Designing a minibinder against a Pseudomonas cupin

A tryptophan stood out in this site, set in a β-strand just ahead of a pair of cysteines, with a tyrosine nearby and an aspartate in the loop at either end. The target was a cupin domain-containing protein from an unclassified Pseudomonas, and the binder was an 88-residue miniprotein. All structures and binding outcomes here came from a predictive model, and none was measured experimentally.

Target sequence: MSAINRDLKLSYLSRQLASPDTQRKTANWDVWCCADSIYNHHYDREVSFLVQAGAAVIQLSTGESVDVAPGDFVTIQPGVSGQWHISAPLENRFCYHDGFDIANRRQPTSLPEGQSHGE

Starting binder: QRKVKSAEVVELGEDRGLPVVRVRFDAEGRPDENRQGIKVRQRPGESLRDFARRARRAVRRMAEDHYPGYDFSELYERLRALLDELVQ

This is the structural model for those sequences.
């Protein structure tokens, strides 16, 4: 149990501590590892990630800054960019969601994106 | 002017009985404690063909996002060869 509430709900981002159920459901997700100090990305699809290791602050193009740490389950909506300031090497389980194939005939949440990091 | 990037590790393995593709990038081929990488794991119910296609796309997208302007042709050929063998 954490003494600090990690729940956060912004227009383009939600963060919460992963439940035991979330830990189990994400066990087979792809894994992104990144130790660059700065990483930039524009989110054109909904993505969820579970931080397994590391620490970063995401500066959103909305003007908000959001920290991520081990145990955080984060979902980012399309239409926003993020600049990640990474202070400890990240290891994120991640999955892109969009519910069905809206861009091509492949399943979108199963398709590899340039966002193979824990966005 | 494009630089050629290589991956120090491009391998096909298993995790809990399912195929996994592991790629780690190394700038200029030097050992680096600060590695960037991806593990793409076959999902329950995903065919080997669909897994291979998804893994190739995931690696390409990561390479393009992290190293814009670099030529990864050798990485993609190595990855294609490993995955073609798996799908046979």
């Amino acid at each position: 149990m954490s003494a600090i509430n990690r729940d956060l709900k912004l227009s383009y981002l939600s963060r919460q501590l992963a439940s035991p159920d979330t830990q189990r459901k994400t066990a087979n997700w792809d894994v992104w590892c990144c130790a660059d100090s700065i990483y930039n990305h524009h989110y054109d699809r909904e993505v969820s990630f579970l931080v397994q290791a590391g620490a970063a602050v995401i500066q959103l193009s909305t003007g908000e800054s959001v920290d991520v740490a081990p145990g955080d389950f984060v979902t980012i909506q399309p239409g926003v960019s993020g600049q990640w300031h990474i202070s400890a090497p990240l290891e994120n389980r991640f999955c892109y969601h969009d519910g069905f194939d809206i861009a091509n005939r492949r399943q979108p949440t199963s398709l590899p994106e340039g966002q193979s990091h824990g966005e | 002017q494009r630089k050629v990037k290589s991956a120090e590790v491009v391998e096909l393995g298993e995790d809990r009985g399912l195929p996994v593709v592991r790629v780690r990038f190394d700038a200029e081929g030097r050992p680096d404690e600060n590695r960037q990488g991806i593990k793409v794991r076959q999902r329950p119910g995903e065919s080997l063909r669909d897994f291979a296609r998804r893994a190739r796309r995931a690696v390409r997208r990561m390479a393009e996002d992290h190293y814009p302007g670099y030529d990864f042709s050798e990485l993609y050929e190595r990855l294609r060869a490993l995955l073609d063998e798996l799908v046979q």

The binder's third strand paired with the target's, Gly37 making backbone hydrogen bonds to the target's Cys33 and Lys39 to its Val31. From the binder's helix, Met62 lay against that tryptophan, Trp32, His66 rested on the target's Tyr39, and Arg54 formed a salt bridge with its Asp30. Each variant was built on the best design so far, the incumbent, and compared with it. All mutations were in the binder.

The first variant put phenylalanine in place of Ile38 and asparagine in place of Arg41, and the calculation strongly disfavored it. No reliable complex emerged. Ile38 had grazed the target's Val31 and Phe94, while Arg41 had hydrogen-bonded to the target backbone at Ala27 and Trp29. A phenyl ring may have crowded the paired strands, or the short asparagine may have fallen out of reach of the loop. The starting design stayed.

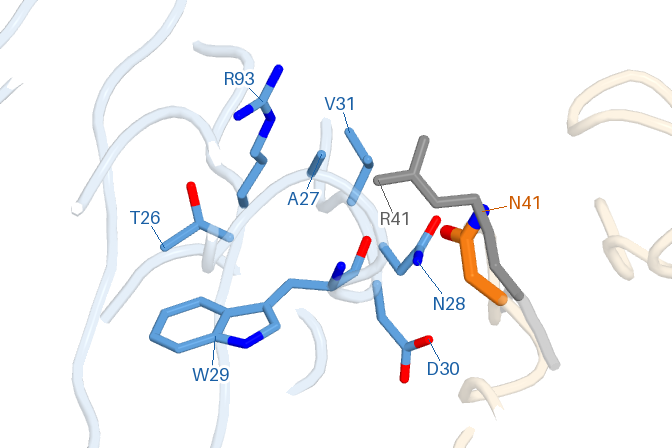
Asparagine in place of Arg41, laid onto the earlier pose near the target's Ala27 to Asp30 and Arg93, with the old side chain gray, the new one orange and target residues blue. These views use one predicted model apiece and draw its polar contacts as dashes; only those that persist from model to model count as bonds in the text.

Lysine in place of His66 left the calculation essentially indifferent. Like the histidine, it lay against the target's Tyr39, and it added a hydrogen bond to that residue. A flexible amine near solvent often gains little by trading water for a protein partner, which may explain the draw. His66 was retained.

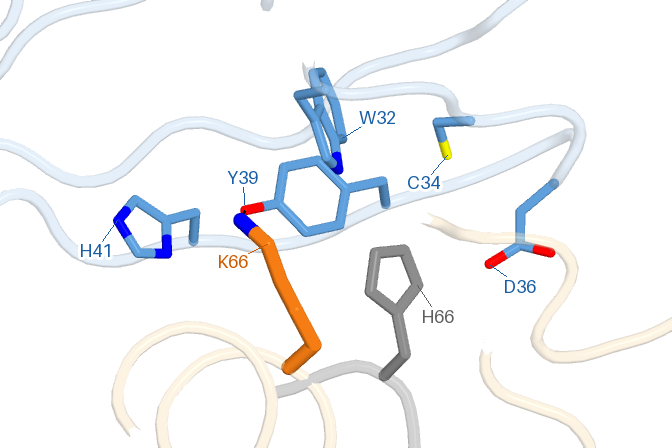
Lysine in place of His66, with the target's Trp32 and Tyr39.

Glutamine in place of Gly37, together with glutamate in place of Arg54, was heavily disfavored and dropped. The model could no longer place the binder with confidence. Gly37 sat within the strand pairing, where a side chain might not fit, and the charge reversal would have set an acid opposite the target's Asp30, where a salt bridge had been. Either could have been enough.

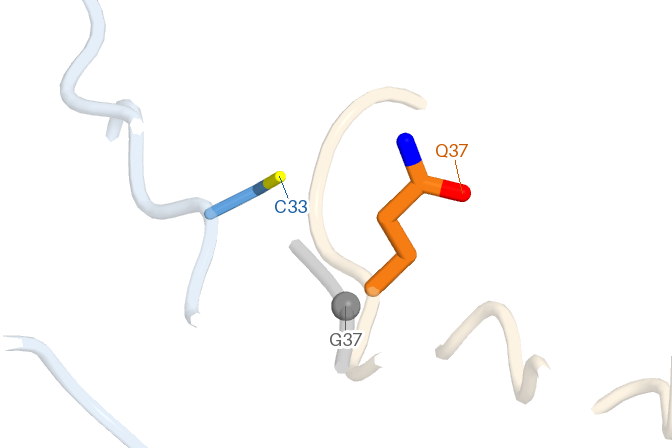
Glutamine in place of Gly37, laid onto the earlier pose beside the target's Cys33.

With aspartate in place of Arg57 and methionine in place of Arg61, the calculation again came down hard against the variant, and the pose became uncertain. Both helix arginines had been near Glu113 in the target's tail, although Arg61 also sat close to the like-charged Arg45 of the target. Any relief of that repulsion may have been outweighed by making the helix less positive beside the glutamate. Both arginines stayed.

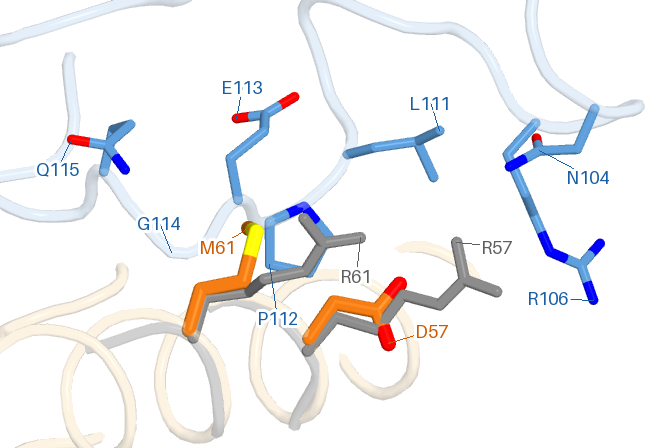
Methionine in place of Arg61 and aspartate in place of Arg57, laid onto the earlier pose near the target's Pro112 and Glu113.

Proline in place of Arg41 was favored and became the incumbent. The arginine's hydrogen bonds to the target loop disappeared, and the proline ring settled against the target's Asn28 and Trp29. The mutation also removed a positive charge from beside the target's Arg93. A compact fit, a stiffer backbone and less repulsion probably more than repaid the lost bonds.

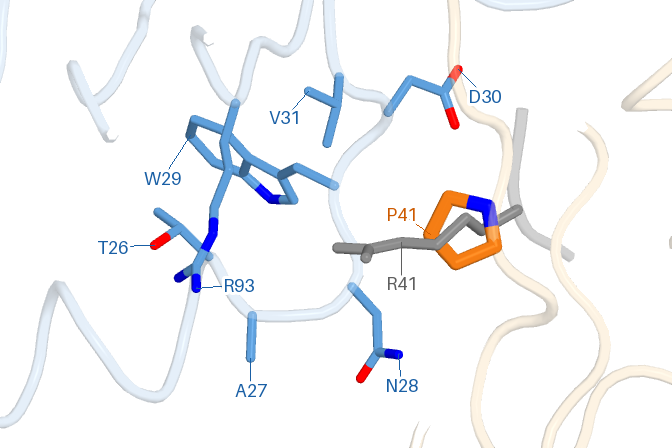
Proline in place of Arg41, with the target's Asn28, Trp29 and Arg93.

The calculation strongly disfavored alanine in place of Pro31, and it was discarded. This loop proline had no persistent contact with the target, so the contacts did not explain why the variant lacked a dependable pose. It may have helped shape the approach to the binder's pairing strand.

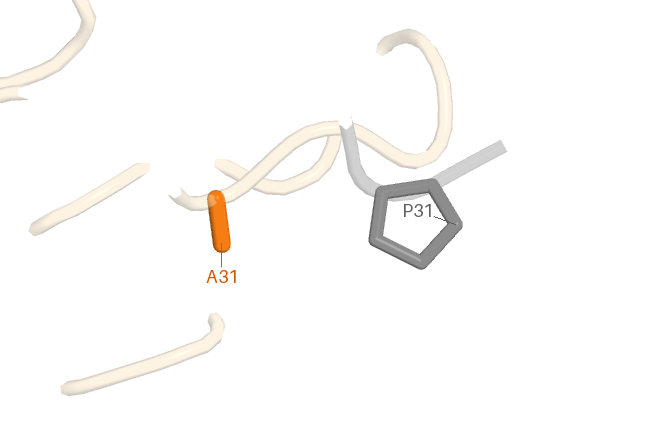
Alanine in place of Pro31, laid onto the earlier pose, with no target residue near enough to draw.

Methionine in place of Arg35 and tyrosine in place of Arg43 were disfavored by a wide margin, leaving the incumbent unchanged. No convincing complex formed. Arg35 had extended the strand pairing to the target's Ala35, and Arg43 had brushed its Asn28. Methionine can make the same backbone bonds, so the cost may have lain in removing positive charges near the target's aspartates, though neither mutation could be singled out.

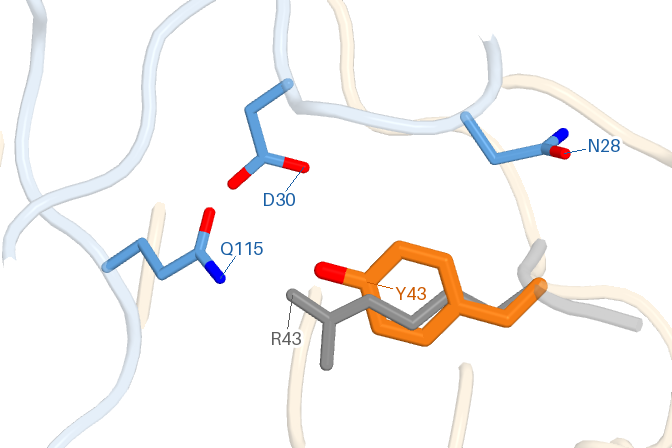
Tyrosine in place of Arg43, laid onto the earlier pose near the target's Asn28, Asp30 and Gln115.

Isoleucine in place of Glu33 was also sharply disfavored and set aside. The glutamate had held no lasting contact with the target, yet the variant had no well-defined pose. The contacts offered no reason, but a β-branched hydrophobic residue may have suited this binder loop poorly.

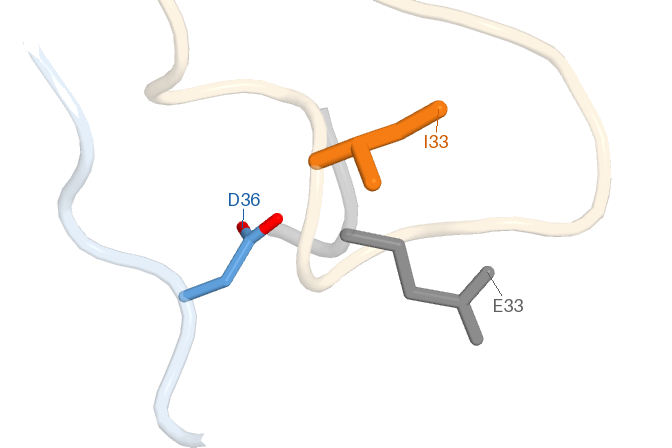
Isoleucine in place of Glu33, laid onto the earlier pose near the target's Asp36.

Next came glutamate in place of Asp32, which the calculation favored, and it was carried forward alongside Pro41. Neither acid made regular contact with the target. The charge was the same and the side chain just one methylene longer, so the benefit was presumably indirect, perhaps through the loop's conformation.

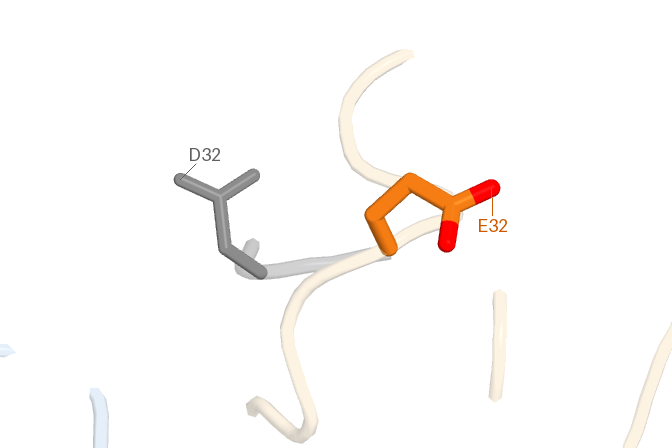
Glutamate in place of Asp32, with the old binder laid onto the new pose and no target residue near enough to draw.

Alanine in place of Arg35 was strongly disfavored, so the arginine stayed. The binder still docked, but the backbone pairing with the target's Ala35 gave way to glancing contacts from Cys33 to Asp36. Since alanine has the same backbone groups, the arginine side chain probably helped hold this end of the strand in position, perhaps through attraction to the target's Asp36.

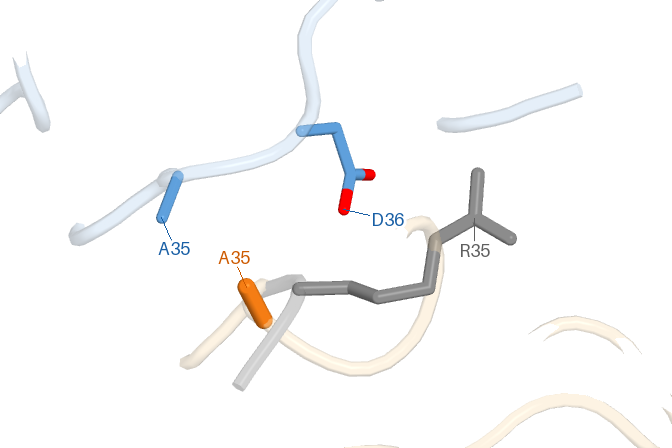
Alanine in place of Arg35, with the target's Ala35 and Asp36.

For arginine in place of Asp65, the calculation returned a heavily unfavorable verdict, and it was not kept. The aspartate had rested against the target's His117. The arginine instead hydrogen-bonded to the target's His41 and formed a salt bridge with its Glu119, while the binder's Val40 lost its packing on the target's Asp30. Attractive as the new bonds looked, they may have come at the expense of how the central strand was seated.

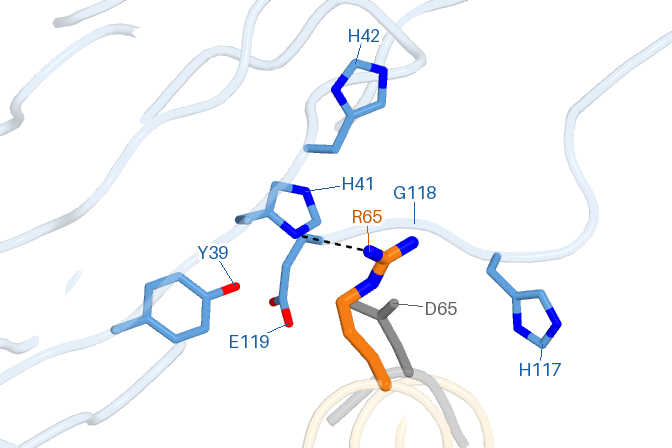
Arginine in place of Asp65, with the target's His41, His117 and Glu119.

Glutamate in place of Pro41 was disfavored by a large margin, and proline remained. The model found no secure placement for the binder. The mutation removed the ring that had fitted against the target's Asn28 and Trp29, and put a negative charge near its Asp30 and the loop's carbonyls. That surface had accepted hydrogen bonds from arginine and would be expected to suit an acid badly.

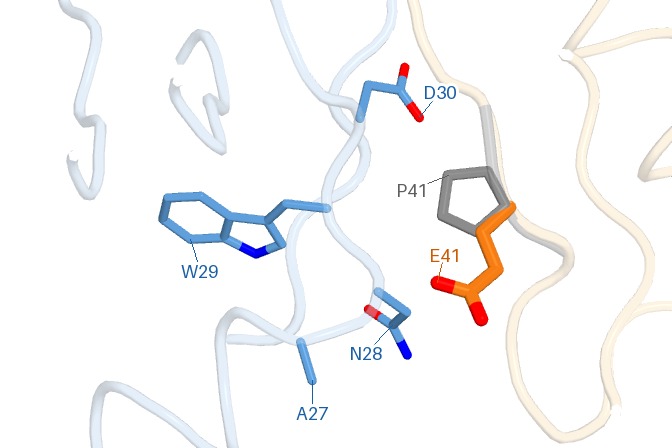
Glutamate in place of Pro41, laid onto the earlier pose beside the target's Ala27 to Asp30.

Phenylalanine in place of Val20, combined with histidine in place of Glu33, was favored and gave a new incumbent. Position 20, in the binder's second strand, had no sustained target contact before or after. His33 lightly touched the target's Asp36 and Ile38, and the binder's Lys39 lost a salt bridge to the target's Glu91. Better packing within the binder or a more congenial neighbor for Asp36 might have helped. Merely removing the acid seemed insufficient, since isoleucine had done that too.

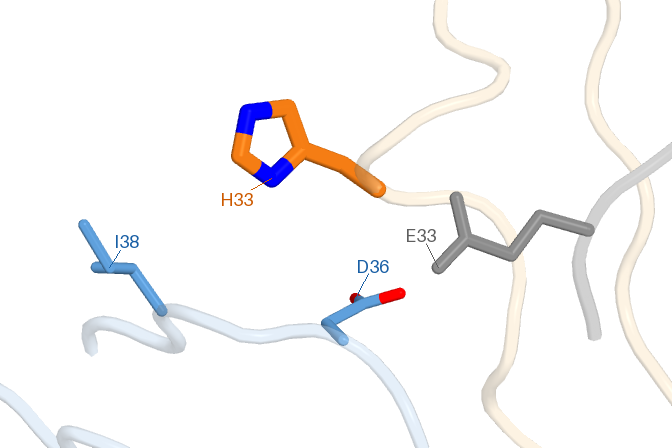
Histidine in place of Glu33, with the old binder laid onto the new pose near the target's Asp36 and Ile38.

The calculation favored leucine in place of Asn34 with valine in place of Gln36, and both were adopted. Gln36 had hydrogen-bonded to the target's Trp32 and Asp36, and the backbone of Asn34 to the same aspartate. Val36 only skimmed the target, and Leu34 made no regular contact. The binder shifted, however, so that Arg35 exchanged a backbone hydrogen bond to the target's Asp36 for a salt bridge, and His66 gained a hydrogen bond to the target's Trp32. The pair may have helped by letting other residues take over these partners, and valine is also well suited to a strand.

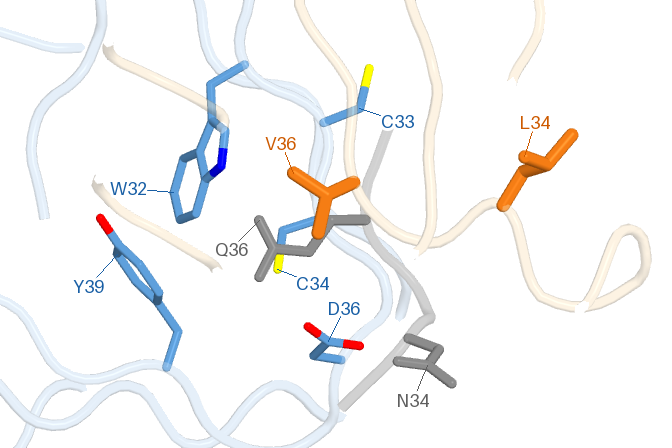
Valine in place of Gln36 and leucine in place of Asn34, with the target's Trp32, Cys34 and Asp36.

Arginine in place of Lys39 was neither favored nor disfavored to any real extent, and lysine was kept. The pose moved, but the backbone pairing with the target's Val31 survived. This position appeared to work mainly through its main chain, which either long basic residue could supply.

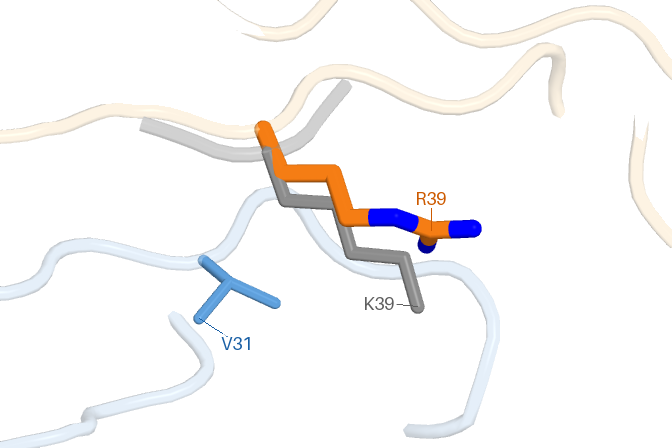
Arginine in place of Lys39, with the target's Val31.

Restoring glutamine in place of Val36, along with lysine in place of His66, was strongly disfavored, and neither was retained. Gln36 recovered its hydrogen bonds to the target's Trp32 and Asp36, and Lys66 bonded to the target's Tyr39. The histidine's contacts with Trp32 vanished, and Arg35 reverted from the salt bridge to its backbone bond. Lysine had been harmless earlier, so the result suggested that Val36 and His66 worked together in the shifted pose, although their shares could not be separated.

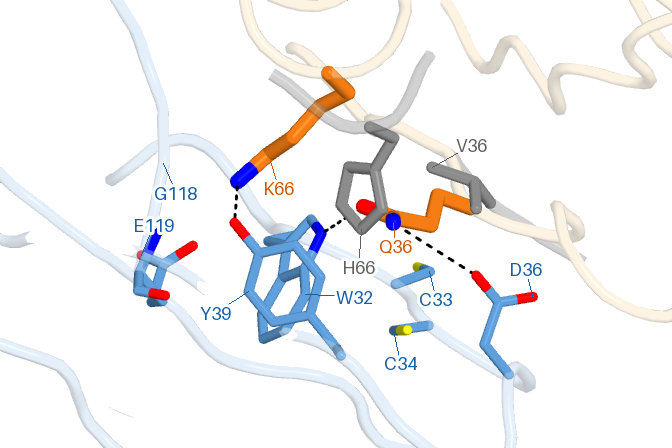
Lysine in place of His66 and glutamine in place of Val36, with the target's Trp32, Asp36 and Tyr39.

Arginine in place of Lys39, this time with isoleucine in place of Ala63, was heavily disfavored and rejected. The docking became unreliable. Arg39 alone had been neutral on this same incumbent, which pointed to Ile63 or to the combination. Ala63 had no stable contact with the target, but a bulkier residue there could have disturbed the helix carrying Met62 and His66.

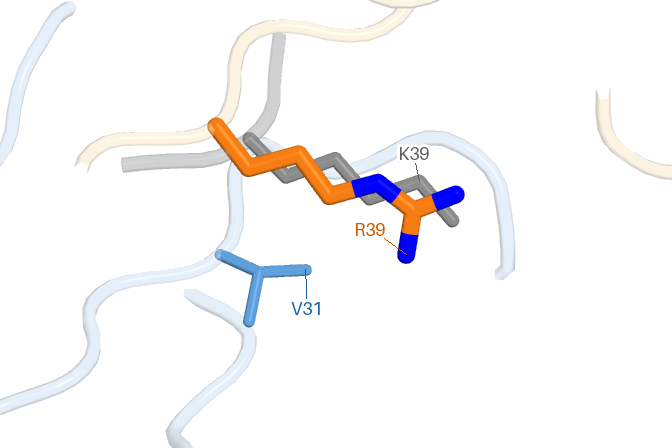
Arginine in place of Lys39, laid onto the earlier pose beside the target's Val31.

Valine in place of Ile38 with arginine in place of Glu64 was sharply disfavored, and the incumbent stood. No trustworthy pose remained. Ile38 had by then come to rest on the target's Phe94, and the shorter valine may have left a gap. Glu64 had no regular partner on the target, but reversing its charge could have unsettled the binder's helix.

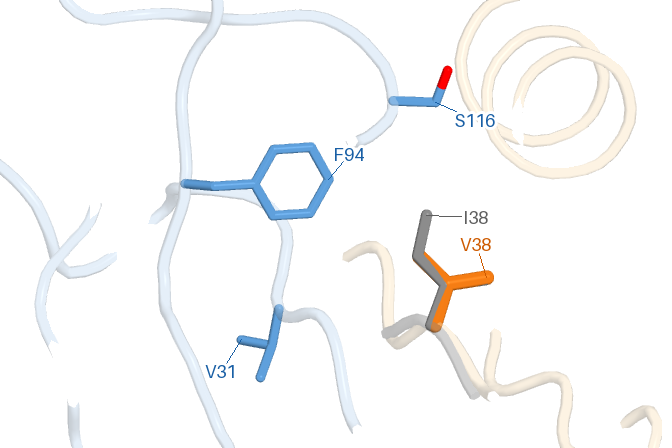
Valine in place of Ile38, laid onto the earlier pose near the target's Val31, Phe94 and Ser116.

The calculation strongly disfavored serine in place of Leu18 with methionine in place of Arg24, and both were discarded. These second-strand residues had made only marginal contact, Leu18 with the target's Asn28 and Arg24 with its Cys33. That hardly explained the loss of a credible pose, and the binder's own sheet may have suffered.

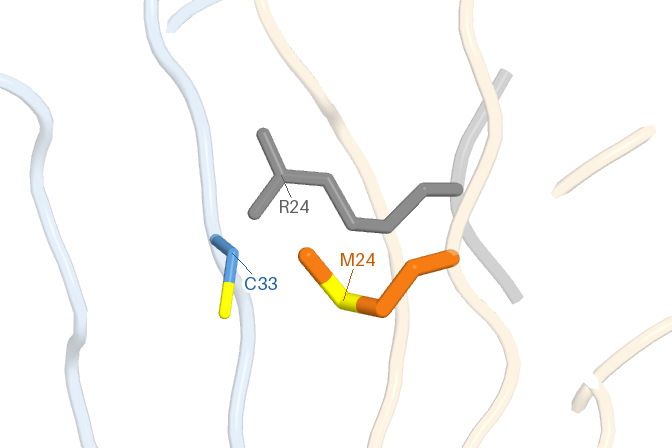
Methionine in place of Arg24, with the target's Cys33.

The best design overall therefore carried Phe20, Glu32, His33, Leu34, Val36 and Pro41. The calculation favored it strongly over the start and was confident in its interface.

Final binder: QRKVKSAEVVELGEDRGLPFVRVRFDAEGRPEHLRVGIKVPQRPGESLRDFARRARRAVRRMAEDHYPGYDFSELYERLRALLDELVQ

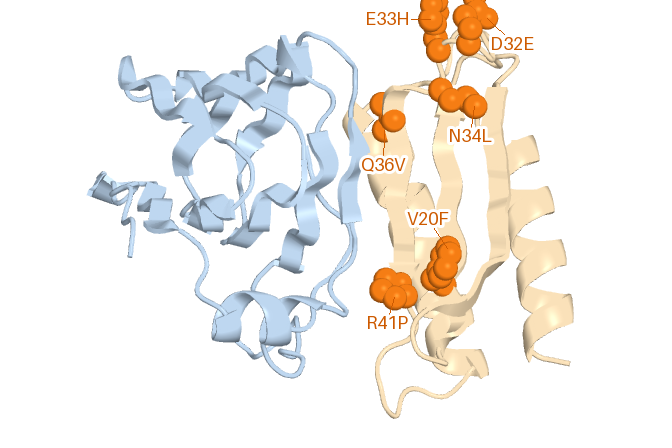
The whole final complex, with the target pale blue, the binder pale orange and side chains that differ from the start as orange spheres.

For this target, the predictions favored a binder strand running along the target's Val31, Cys33 and Ala35, paired through the backbones of Lys39, Gly37 and Arg35. Position 39 accepted lysine or arginine. Position 35 did best with arginine, which reached the target's Asp36, and position 41 with proline against the target's Asn28 and Trp29. The preferred design also covered the target's aromatic residues, with Ile38 and Met62 on Phe94, and Met62 and His66 on Trp32. A small hydrophobic residue at 36 accompanied the histidine's hydrogen bond to that tryptophan, and Arg54 supplied a positive partner for the target's Asp30.

The predictions argued against an acid at binder position 41, alanine at 35 or 31, isoleucine at 33 and arginine at 65. On the weaker evidence of paired mutations, they also discouraged resizing Gly37, Ile38 or Ala63 and removing the helix arginines. Extra hydrogen bonds were no guarantee of better predicted binding, and the loop leading into the pairing strand mattered even where it did not touch the target.